# Minibinder changes against a phage integrase SAM-like domain-containing protein

The target was a bacterial phage integrase SAM-like domain-containing protein.

Target sequence: MENFLFEEFSRRYKITGASSSVKQIYRLINHFLEFVTHKYPYVKKIEMINQDHRNAFYRYLKKKGQQGKISKSYIKDYLYAANKLFKEIGKPELCYDVSKILKSFESIKTIDVTLEEFNNIKTCRRKYGKVIVP

Starting binder sequence: HIDFLISSFEKMYKEVKEIVDDAIDFDVLNPNKPSKEVKKELKRRKKRSNLAIKGLLAFKNYVIKLMLQ

Folding the sequences together gives this model.
Amino acid sequence: MENFLFEEFSRRYKITGASSSVKQIYRLINHFLEFVTHKYPYVKKIEMINQDHRNAFYRYLKKKGQQGKISKSYIKDYLYAANKLFKEIGKPELCYDVSKILKSFESIKTIDVTLEEFNNIKTCRRKYGKVIVP
Amino acid sequence: HIDFLISSFEKMYKEVKEIVDDAIDFDVLNPNKPSKEVKKELKRRKKRSNLAIKGLLAFKNYVIKLMLQ
Repeated sequence: MENFLFEEFSRRYKITGASSSVKQIYRLINHFLEFVTHKYPYVKKIEMINQDHRNAFYRYLKKKGQQGKISKSYIKDYLYAANKLFKEIGKPELCYDVSKILKSFESIKTIDVTLEEFNNIKTCRRKYGKVIVP
Repeated sequence: HIDFLISSFEKMYKEVKEIVDDAIDFDVLNPNKPSKEVKKELKRRKKRSNLAIKGLLAFKNYVIKLMLQ
């Protein structure tokens, strides 16, 4: 039985908009529902999608992003598509605050840049003894 | 002495990054209308995260100053 949740969603709900945009949204919704089907085999109906599945998908996307397997932009697209699904099924409380999540990733990037700056100075000191002060 | 401080900064960076990352996850994983207890924990984690970042930046500046002497 291939992605029966996506078949149910497609049958019961219609996402409108520009043809290329809608096709991509449905593709990303299918990926979310495949994730739920594989990880939570007891989920038999679209109405059973809940906060546990929402939270697991966030962790999955974050892990993939940390591994370099998907871009930050693609994570954004996944989260917006999932929000579309949550709204259509009458569960807007499950929606991600996508802008807040992306802003939080920028805070992590700031910390990583700080380490990069530290490492640059450390490397100069190792190669040349003391770093020459300007 | 400076090698110890460099190593200590690298360790602190990892710890601070974990603190910040955990605070972000806790926020994301507790959406809309969290309980009173969850709201209190969100506040605590955000405060801890902010203090950890400030401490890391201060320690970075100290160690860099010593490396440039």

Every structure and binding outcome here was predicted, with no experimental measurement behind it.

## Trial 1: K17Y

The change K17Y replaced a lysine in the binder's first helix that formed a salt bridge with target D112. Predicted affinity stayed about level, and the starting design remained the parent sequence. The tyrosine hydrogen-bonded to target Q66 and lay against I108, while binder K60 gained contact with target F118. These gains may have just offset the lost charge pair.

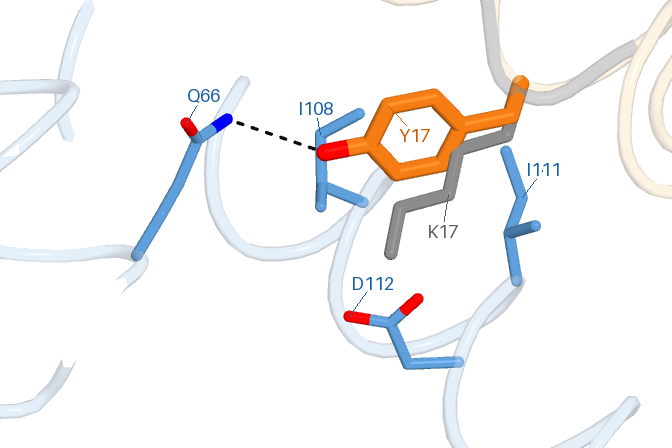
K17Y, with the old side chain in gray, the new one in orange, and target Q66, I108, I111 and D112 in blue. Each close-up shows one of several predicted models, with close polar atoms joined by dashes; the description keeps to bonds found in a majority of the models.

## Trial 2: D21S

Binder D21, in the first helix and salt-bridged to target K62, became serine. This made little difference to predicted binding and was not kept. The serine hydrogen-bonded to the same lysine, so a neutral polar partner seemed an adequate substitute for the acid.

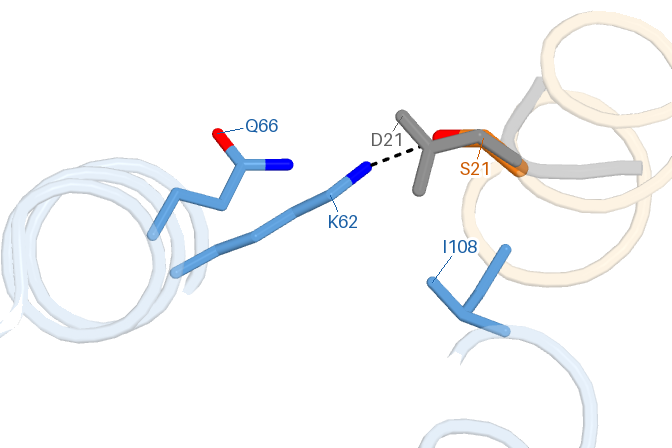
D21S beside target K62, Q66 and I108.

## Trial 3: L57I

In the binder's second helix, L57 rested against target T114 and was changed to isoleucine. The variant was predicted to bind more tightly and became the parent sequence. I57 itself only grazed target T110 and T114, but binder V16, L56 and K60 gained contacts with target I111, T114 and F118, respectively. Moving the side chain's branch closer to the backbone may have let these neighbors settle against the target.

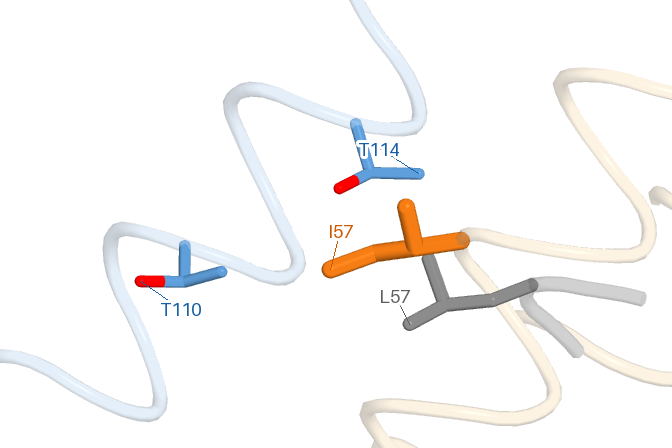
L57I with target T110 and T114.

## Trial 4: L56S

L56S put a small polar residue in place of the adjacent binder leucine, which now touched target T114. Predicted affinity fell sharply, and the leucine stayed. Serine made no lasting contact with the target, probably because it lacked the reach and nonpolar surface to cover the threonine.

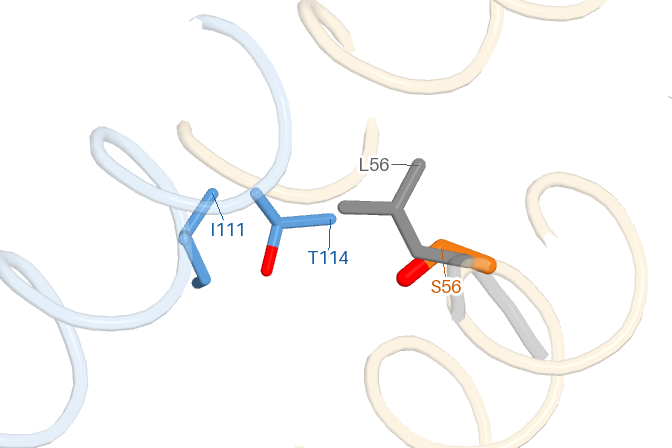
L56S near target I111 and T114.

## Trial 5: I64W

Binder I64, lying against target F118 and I121 from the second helix, was enlarged to tryptophan. The change was expected neither to help nor to hurt, and was set aside. Of those partners, W64 retained only I121, and binder M67 lost contact with target F118 and K122. The larger ring apparently fitted this hydrophobic patch no better.

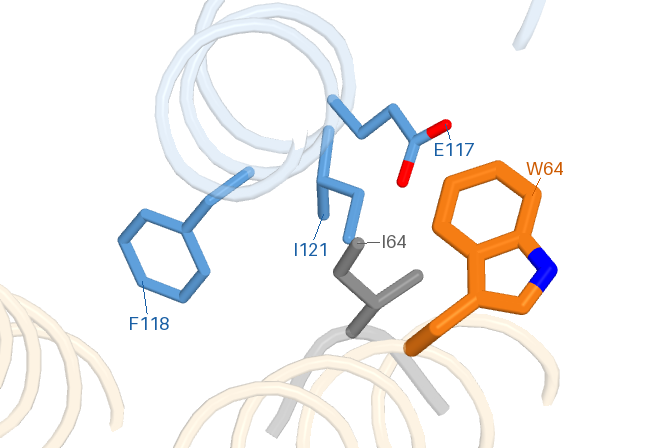
I64W alongside target E117, F118 and I121.

## Trial 6: L56I and L66A

Two leucines in the binder's second helix changed together: L56, which touched target T114, and L66, which had no stable target partner. The variant was predicted to bind more weakly, so neither change was kept. I56 only brushed T114, and A66 remained out of contact. As with serine, poorer packing at position 56 was a plausible cause, although an effect of L66A could not be excluded.

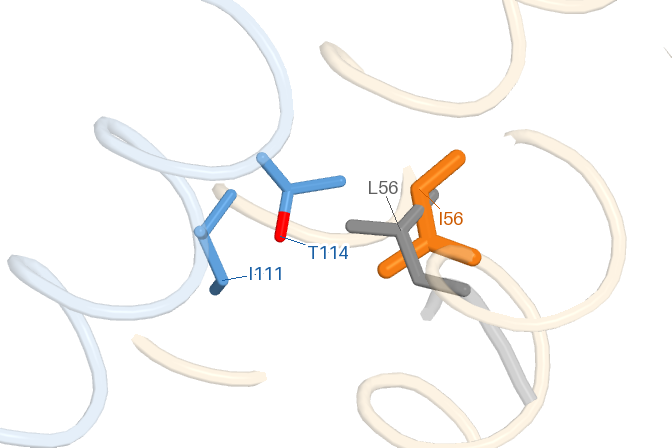
L56I with target I111 and T114.

## Trial 7: V28A and L68V

V28A shortened a first-helix residue that contacted target Y58 and I101 and made a backbone hydrogen bond to R54. L68V shortened a second-helix residue that touched target V131. Predicted affinity hardly moved, and the parent sequence stood.

A28 preserved the valine's contacts, and V68 reached target V133 as well as V131. Other contacts came and went, with binder V20, for example, trading target I108 for S107. The smaller side chains were perhaps tolerated together because both kept their partners.

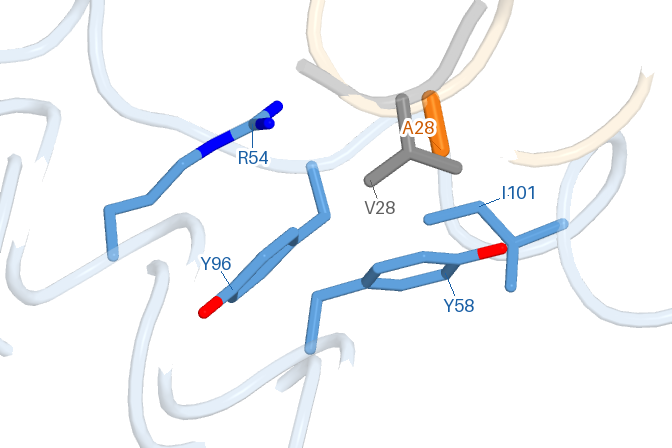
V28A among target R54, Y58, Y96 and I101.

## Trial 8: K17Y

K17Y was tried again, now on a parent sequence carrying L57I, in which the lysine touched target I108 as well as pairing with D112. Predicted affinity rose, and the change was carried forward. Y17 hydrogen-bonded to target Q66 and lay across both I108 and I111. An aromatic ring can cover such nonpolar side chains, and the repacking that accompanied L57I may have made it more useful than in trial 1.

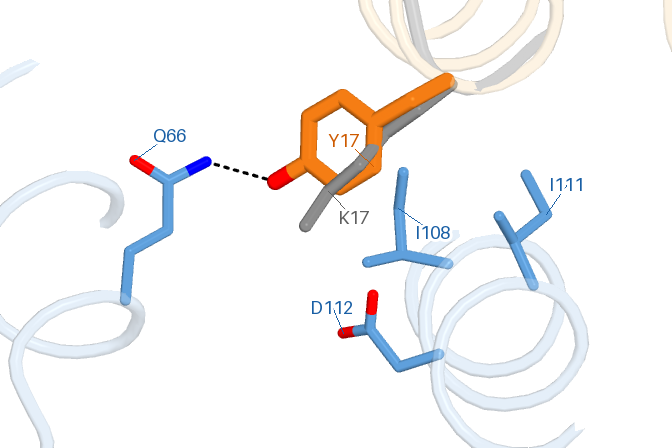
K17Y with target Q66, I108, I111 and D112.

## Trial 9: I53N

Binder I53, a second-helix residue seated against target S107 and I111, became asparagine. The change was expected to hurt badly and was discarded. N53 made only glancing contact with target T110 and I111. Binder F9 also lost its contacts with target T114 and L115, and binder V16 parted from I111. A polar amide in this hydrophobic cluster probably disturbed the seating of both binder helices.

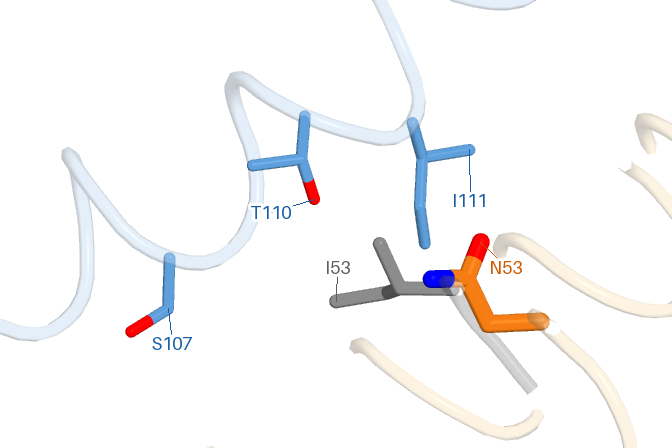
I53N near target S107, T110 and I111.

## Trial 10: Q69K

Q69K altered the binder's last residue, which only skimmed target K130. Predicted binding was essentially unchanged, and glutamine was retained. The lysine found no consistent partner, suggesting that the end of the chain contributed little to the interface.

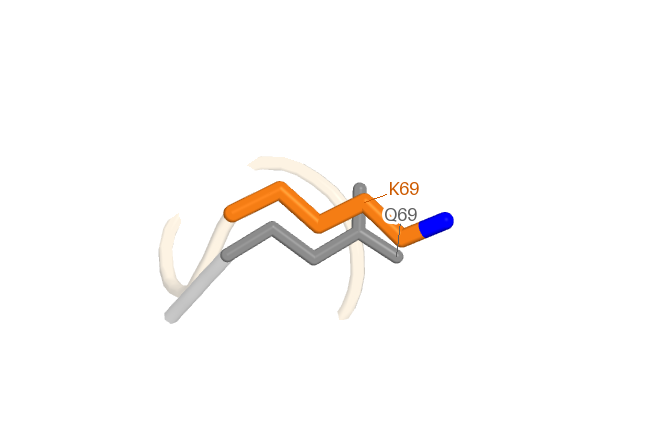
Q69K, with no target residue near enough to be drawn.

## Trial 11: D25Y

In the first helix, binder D25 hydrogen-bonded to target Y58 and formed a salt bridge with K62. When it became tyrosine, predicted affinity decreased, so the parent sequence was left alone. Y25 lay against target Y58 and R59 and hydrogen-bonded to R59, while binder L29 lost contact with that arginine. The new contacts apparently could not replace a negative charge beside these basic residues.

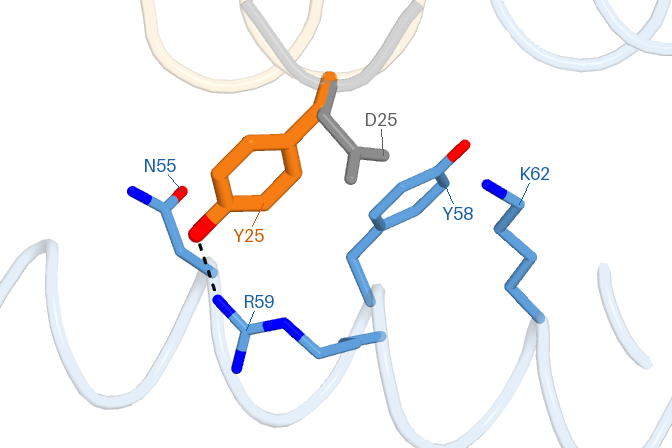
D25Y with target N55, Y58, R59 and K62.

## Trial 12: P31A and N61D

P31A replaced a proline in the binder's connecting loop that touched target Q51 and R54, and N61D changed a second-helix residue with no regular target contact. Together they were expected to help, and both entered the parent sequence.

A31 scarcely reached R54, D61 stayed off the interface, and the backbone hydrogen bond of binder L29 moved from target Q51 to N55. Removing the proline may have relaxed the loop, but the contacts offered no clear explanation, and neither change was tested alone.

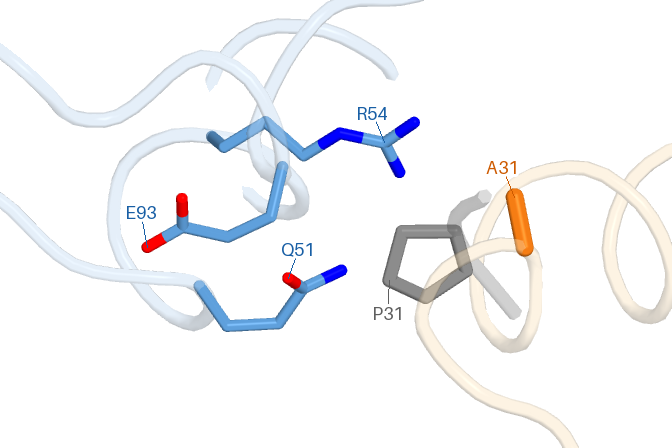
P31A beside target Q51, R54 and E93.

## Trial 13: L66Q and L68A

Near the end of the second helix, binder L66, which lacked a steady partner, became glutamine, and L68, then touching target I121, became alanine. The variant was predicted to bind about as well as the parent sequence and was not adopted. The glutamine stayed clear of the target, and A68 just brushed target V131 and V133. Binder I64 and M67 lost contact with target F118 and I121, respectively, so this end seemed to tolerate some loosening.

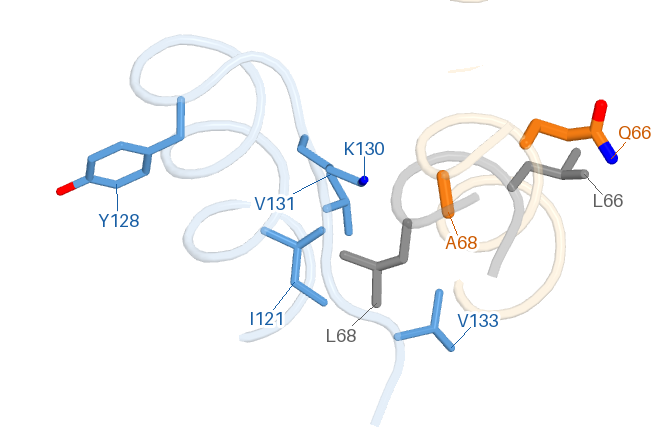
L68A and L66Q with target I121, Y128, K130, V131 and V133.

## Trial 14: D21S

D21S was repeated on the updated parent sequence, where the aspartate still paired with target K62. Predicted affinity held steady, and D21 remained. Serine again hydrogen-bonded to K62, plausibly standing in for the salt bridge. Binder V20 gained contact with target S107, while binder Y17 lost I111, a caution against crediting that contact alone for the outcome of trial 8.

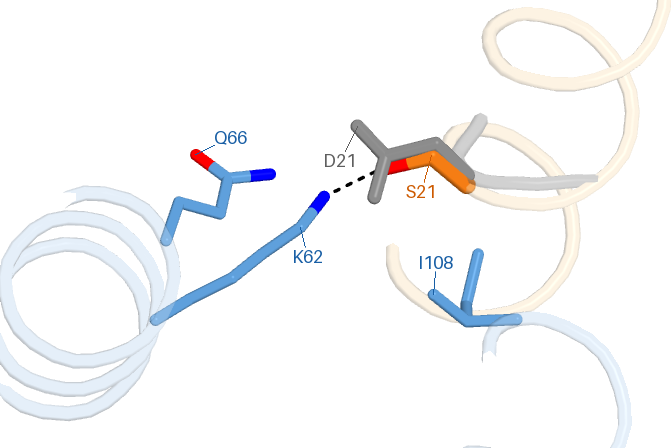
D21S near target K62, Q66 and I108.

## Trial 15: F26Y

F26Y added a hydroxyl to a ring in the binder's first helix that had no persistent target contact. The predicted effect was negligible, and the change was dropped. Y26 did not engage the target either, which probably explained the indifference, although binder Y17 again lost touch with target I111.

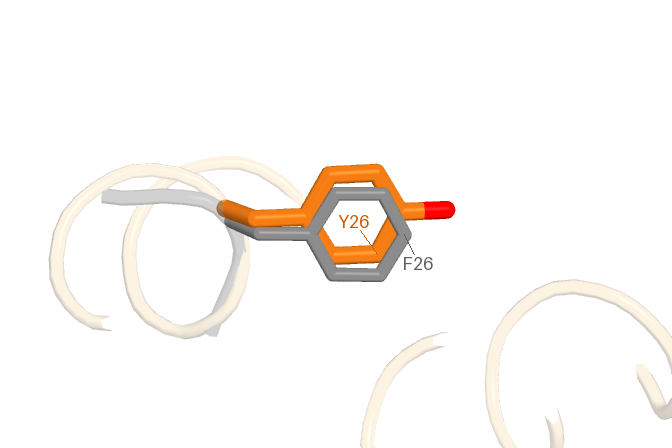
F26Y, with no target residue close enough to show.

## Trial 16: D25E and N32P

D25E lengthened the binder acid that bonded to target Y58 and K62. N32P replaced a loop residue that hydrogen-bonded to target Q51 and touched E93. Predicted affinity increased, and both changes were kept.

E25 rested on target Y58 and formed salt bridges with both R59 and K62, whereas P32 only grazed E93. Binder D21 gained a hydrogen bond to target Q66 as binder Y17 lost its own, and the backbone of binder A31 bonded to target Q51. The longer acid likely suited the basic patch, consistent with the result for uncharged tyrosine, but the proline may also have contributed by stiffening the loop.

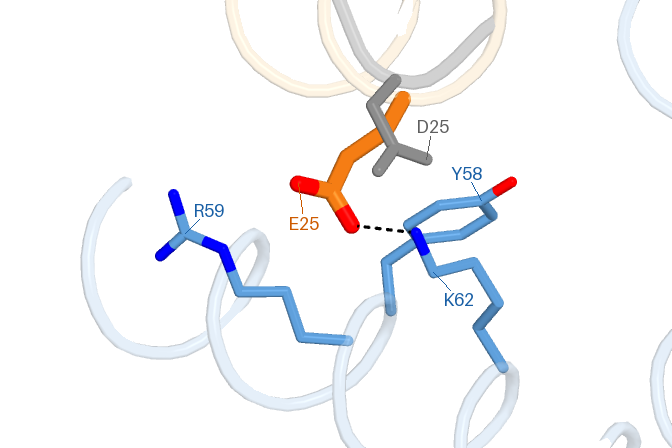
D25E with target Y58, R59 and K62.

## Trial 17: F9K and D27N

Both changes fell in the binder's first helix, where F9 nestled against target T114, L115 and F118, and D27 formed a salt bridge with target K100. The variant was predicted to bind far more weakly and was rejected. It could not be placed reliably on the target, so no new contacts could be assigned. A charge in a hydrophobic patch, the loss of the salt bridge, or both could have been responsible.

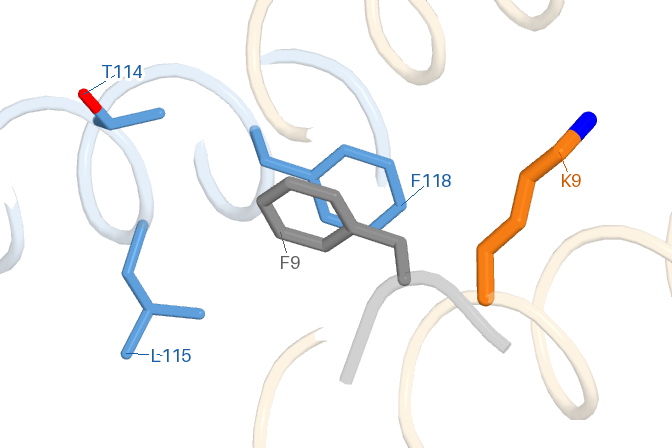
F9K laid onto the parent sequence's pose, with target T114, L115 and F118.

## The final design

The best design came from trial 16 and carried K17Y, D25E, P31A, N32P, L57I and N61D. It was predicted to bind far more tightly than the start, with a confidently modelled interface.

Final binder sequence: HIDFLISSFEKMYKEVYEIVDDAIEFDVLNAPKPSKEVKKELKRRKKRSNLAIKGLIAFKDYVIKLMLQ

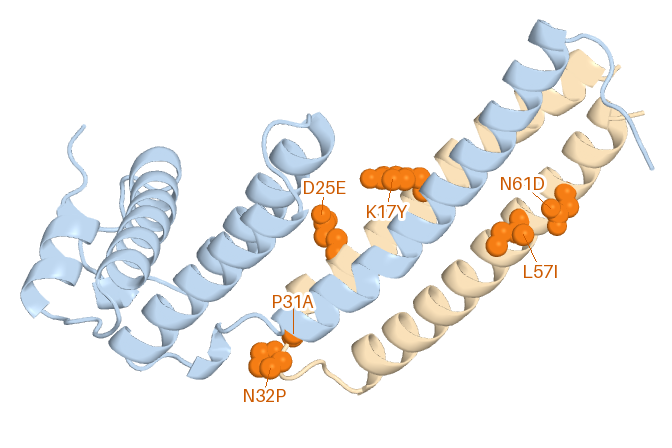
The whole final complex, with the target in pale blue, the binder in pale orange and the side chains that differ from the start as orange spheres.

## What the target wanted from a binder

The predictions favored nonpolar coverage of the target helix bearing I108, I111, T114, L115, F118 and I121. The binder supplied it through aromatic F9, Y13 and Y17 and aliphatic V16, V20, I24, I53, L56, V63, I64 and M67. Isoleucine was preferred to leucine at binder position 57, and tyrosine at 17 was expected to help only once that isoleucine was present.

Around this core, the favored designs matched the target's charges. An acid at binder position 25 faced target R59 and K62, while binder E10, D27 and K60 paired with target K122, K100 and E117, respectively. Serine sufficed at binder position 21, and the changes tried at 26 and 69 mattered little. P31A with N61D, and D25E with N32P, were supported only as pairs.

The predictions argued against polar residues at binder positions 53 and 56, against exchanging the acid at 25 for tyrosine, and against the combinations of L56I with L66A and F9K with D27N.